The target is a helix-turn-helix domain protein from Alphaproteobacteria.

Target sequence: MSAPQIIRTPGGEELVVLPRAEYEALVDRADHQAEDADDTAIYDARKAELAAGGVVLPPEVSAAILRGESRLKAIRNWRDETQLHLNFKTGISQGYLSDLESGRRTGTPETIAKLAQALNVPVEWLS

Starting nanobody, numbered sequentially along the chain: QVQLQESGGGLVQAGGSLRLSCAASGNSFRLAILGWYRQAPGKEREFVAAINRDGDTDYADSVKGRFTISRDNAKNTVYLQMNSLKPEDTAVYYCASPGLEYWGQGTQVTVSS

Every structure and every change in binding described here is computed rather than measured.

D58V and L100D in the binder, when compared with the parent sequence, produce much looser predicted binding. In the parent, D58 of CDR2 hydrogen-bonds to target T82, and L100 of CDR3 lies against target F88. Valine cannot make that side-chain bond, and aspartate offers charge where the ring had a nonpolar neighbour. Either could be responsible, but no reliable bound structure emerges.

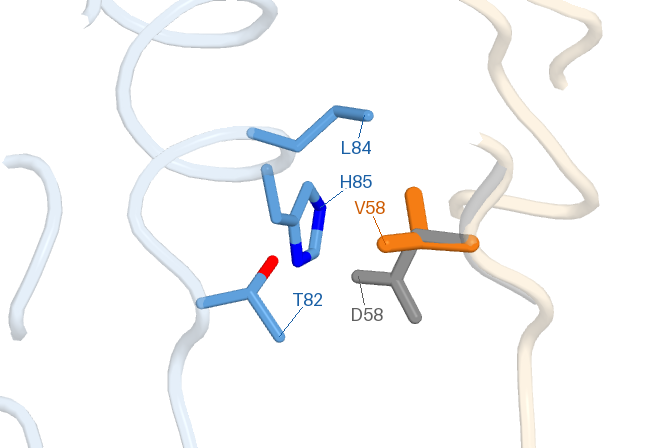
D58V laid onto the parent's pose near T82, L84 and H85, with the old side chain gray, the new one orange and target residues blue. Only one of the repeated predictions is pictured each time, with dashes for its possible hydrogen bonds; the text goes by what most predictions agree on, which may be fewer bonds.

The next design carries A50V and D58T, and is predicted to bind more weakly than the parent sequence. In CDR2, the larger V50 reaches target L84 as well as F88, while T58 keeps the hydrogen bond to T82 but no longer packs against it. That loss may outweigh the added contact, although the two effects cannot be separated.

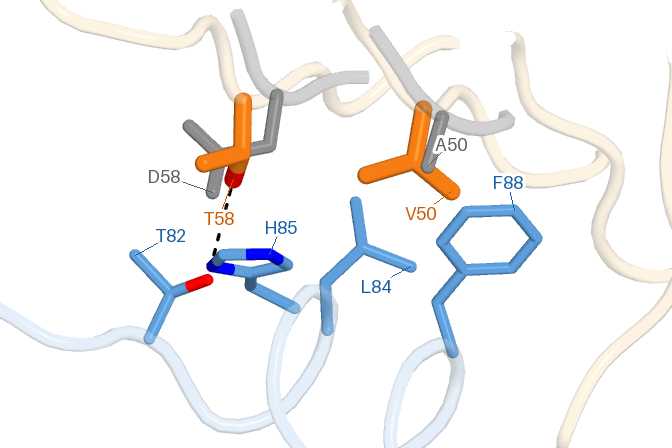
D58T and A50V beside target T82, L84, H85 and F88.

The binder with G99A and L100T is a weaker predicted hit than the parent sequence. G99 forms a backbone-to-backbone hydrogen bond with target F88, whereas A99 rests against T90 instead. The shorter, polar T100 has no lasting contact, and binder A96 also leaves F88 as binder P98 moves onto it. CDR3 seems to trade a close fit around the ring for a poorer one.

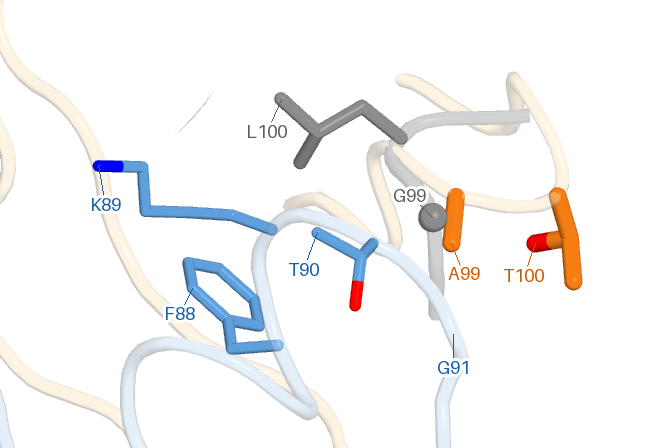
G99A and L100T with target F88, K89, T90 and G91.

With L34F and T57Y, binding to the target holds steady in the model. Position 34 in CDR1 only grazes target F88, and position 57 in CDR2 only grazes L84, both before and after. The aromatic rings add no real interface, and the parent sequence is retained.

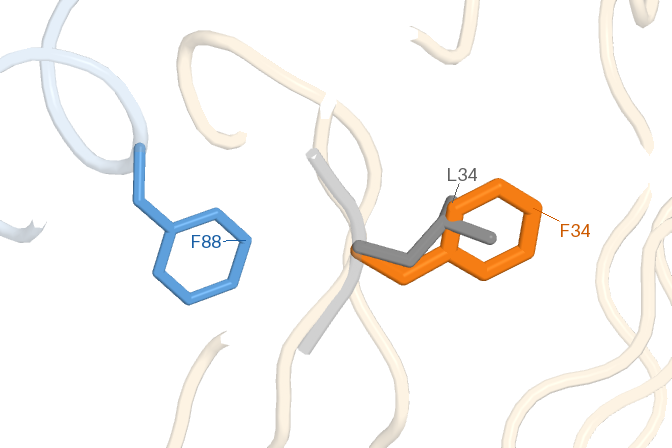
L34F and target F88.

The design with I33T and D58T behaves computationally as an improved binder and becomes the parent sequence. I33 in CDR1 packs against target L84, N87 and F88. Threonine, also branched, keeps the L84 and F88 contacts and uses its hydroxyl to hydrogen-bond to N87. T58 gives up T82 and settles against L84 and H85. Since D58T also appeared in a weaker design, the new bond to N87 is the likelier source of the gain, though it is not tested alone.

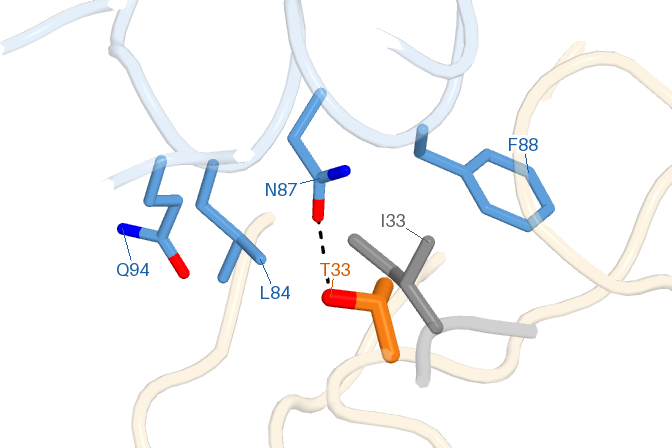
I33T among target L84, N87, F88 and Q94.

T58S with G99K is predicted to disfavor complex formation strongly. Serine, lacking threonine's methyl group, keeps target L84, loses H85 and hydrogen-bonds to T82. K99 preserves the backbone bond to F88 and adds contact with G91, but binder A96 comes away from F88. A long side chain in place of glycine may unsettle CDR3 even when that bond survives.

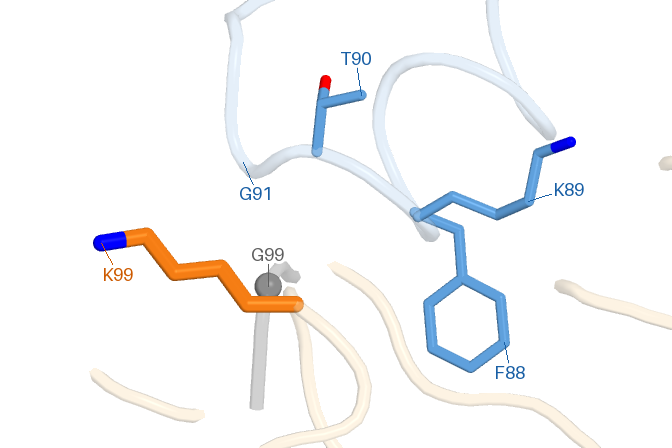
G99K next to target F88, K89, T90 and G91.

P98N and G99R, when compared with the parent sequence, produce far looser modelled binding. The parent sets P98 against target N87 and bonds the G99 backbone to F88, but the new design cannot be placed with confidence. Replacing a rigid proline and a flexible glycine together plausibly reshapes this short loop.

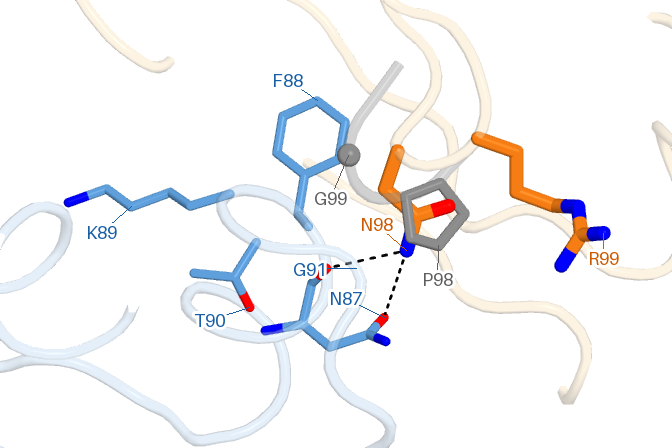
P98N and G99R near target N87, F88, K89, T90 and G91.

A design combining T58S and S97Y is expected to bind more weakly than the parent sequence. S58 again exchanges packing on target H85 for a hydrogen bond to T82, while position 97 in CDR3 only brushes F88 with either side chain. Both serine designs fare worse, which hints that the methyl group at 58 is useful, but each has a second edit.

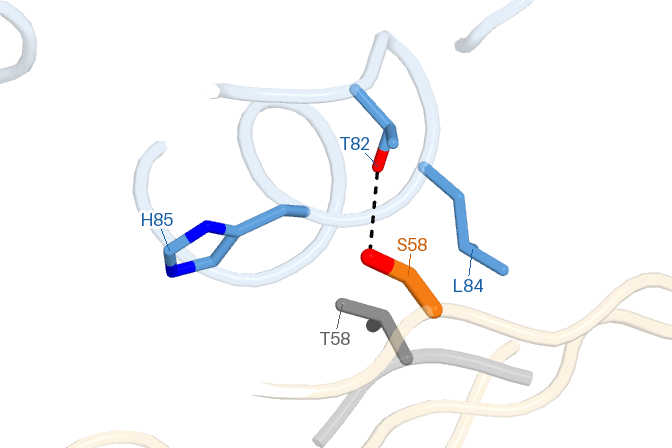
T58S beside target T82, L84 and H85.

The binder with L34V and T57V is a much weaker predicted hit than the parent sequence, with no dependable bound structure. The original residues make only glancing contact with target F88 and L84, respectively, so the interface does not explain the drop. The side chain at 34 usually faces a nanobody's core, and shrinking it may disturb the support for CDR1.

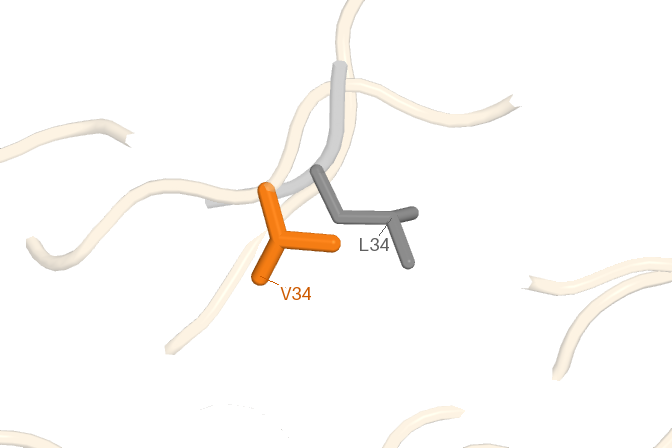
L34V, with no target residue close enough to be drawn.

With L34P and N52H, binding drops sharply in the model, and the complex is left uncertain. In the parent sequence, N52 of CDR2 hydrogen-bonds to target Q94, a geometry that histidine's larger ring may not reproduce. L34 scarcely meets F88, but proline removes a backbone hydrogen-bond donor and could distort the strand next to binder T33.

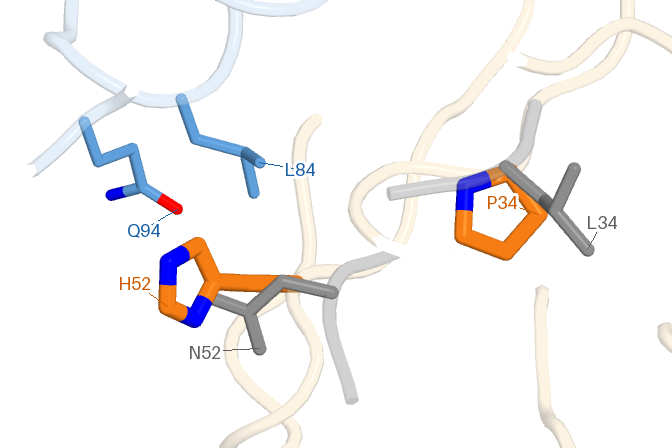
N52H and L34P laid onto the parent's pose, with target L84 and Q94.

The design with N52D and G99A behaves computationally as a severely compromised binder, again without a trustworthy pose. Both edits fall on residues that hydrogen-bond to the target, N52 to Q94 and G99 to the F88 backbone. Aspartate keeps asparagine's shape but replaces its donor group with a negative charge, and alanine restricts the backbone. Either change could be costly.

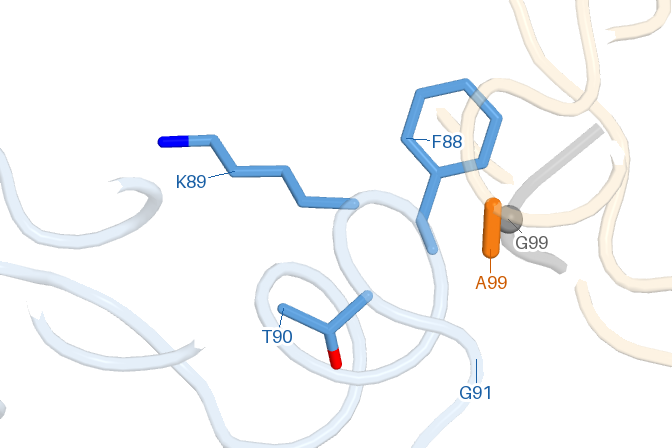
G99A with target F88, K89, T90 and G91.

F29S with A50V is predicted to favor complex formation, and both edits pass into the parent sequence. Position 29 in CDR1 has no persistent target contact in either form. V50 extends alanine's contact with F88 to L84, a good match for two nonpolar side chains. Binder T33 gains packing against N87, and binder T58 shifts from L84 to a hydrogen bond with T82. A50V earlier appeared in a weaker design, so its value may depend on T33, or F29S may contribute indirectly.

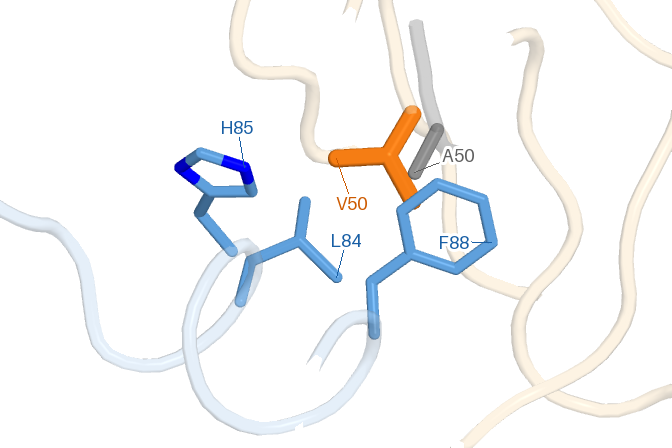
A50V beside target L84, H85 and F88.

D56W and S97G, when compared with the parent sequence, produce looser predicted binding. Despite its size, W56 in CDR2 only skims target L84, as aspartate did, and position 97 remains marginal to F88. Binder L100 even gains contact with K89, so the contacts do not account for the decline. An exposed tryptophan or a more mobile CDR3 might.

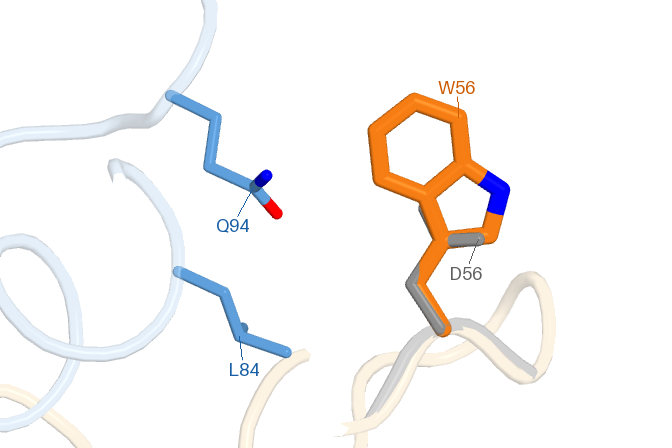
D56W with target L84 and Q94.

The design carrying A32D and P98A is predicted to bind more strongly than the parent sequence and replaces it. Position 32 in CDR1 has no stable contact, and position 98 stays at the fringe of target N87, F88 and G91. The visible gain is binder L100 packing against K89. Removing proline may let CDR3 settle closer, but the preceding, weaker design gained the same contact, so the cause remains unclear.

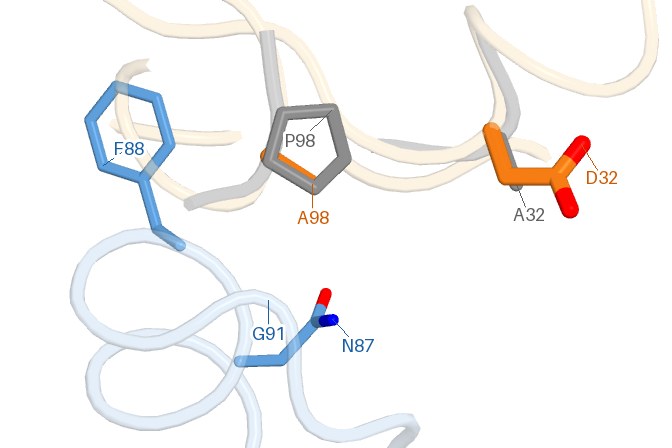
P98A and A32D near target N87, F88 and G91.

The binder with L34Y and D56Y is a far weaker predicted hit than the parent sequence. Old and new residues alike hardly reach the target, 34 near F88 and 56 near L84, so the contacts offer no explanation. Phenylalanine was tolerated at 34, which suggests that tyrosine's hydroxyl suits the core poorly, or that an aromatic ring in place of D56 is again unfavorable.

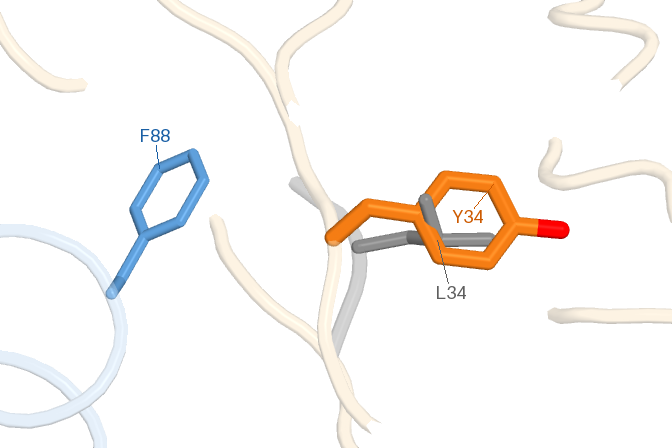
L34Y and target F88.

With L31I in CDR1 and E101D in CDR3, modelled binding holds steady. Both edits are conservative, and neither position engages the target consistently before or after. Binder A98 picks up contact with N87 to no evident benefit, and the parent sequence is kept.

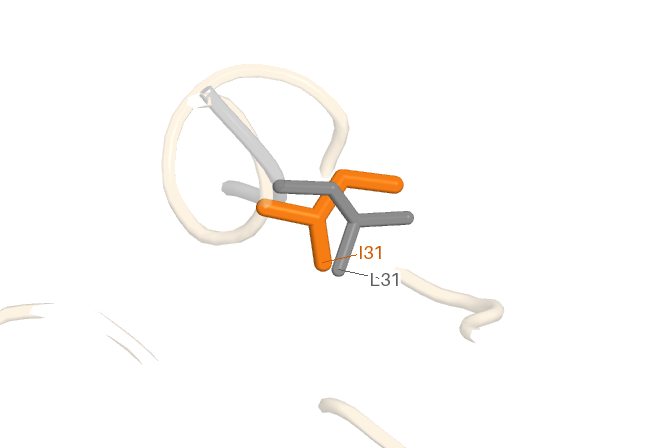
L31I, with no target residue near enough to be shown.

The best design overall carries F29S, A32D, I33T, A50V, D58T and P98A. It is predicted to bind far better than the starting nanobody, through a confidently modelled interface.

Final sequence: QVQLQESGGGLVQAGGSLRLSCAASGNSSRLDTLGWYRQAPGKEREFVAVINRDGDTTYADSVKGRFTISRDNAKNTVYLQMNSLKPEDTAVYYCASAGLEYWGQGTQVTVSS

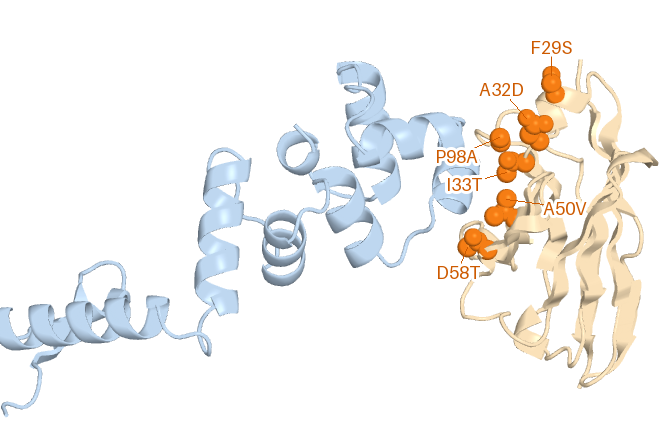
The final complex, with the target pale blue, the binder pale orange and side chains that differ from the start as orange spheres.

The predictions favor a binder that encloses target F88, the helical residue at the centre of this site. Aromatic Y37 and F47 from the framework, nonpolar V50, A96 and L100, and T33 all pack around it. V50 also covers target L84, F47 covers H85 and L100 reaches K89. The backbones of G99 and L100 hydrogen-bond to that of F88.

Around this nonpolar centre, the predictions favor small, neutral hydrogen-bonding side chains: threonine at binder 33 for target N87, asparagine at 52 for Q94, and threonine at 58 for T82. They also favor keeping glycine at 99 and leucine at 100, since every design that replaces either fares worse, as do both that replace N52. Position 34 appears to need a sizeable, fully nonpolar residue such as leucine or phenylalanine, and aromatic bulk at 56, 57 or 97 brings no new packing and is best avoided. Because every design changes two residues, these preferences are inferences from recurring patterns rather than isolated effects.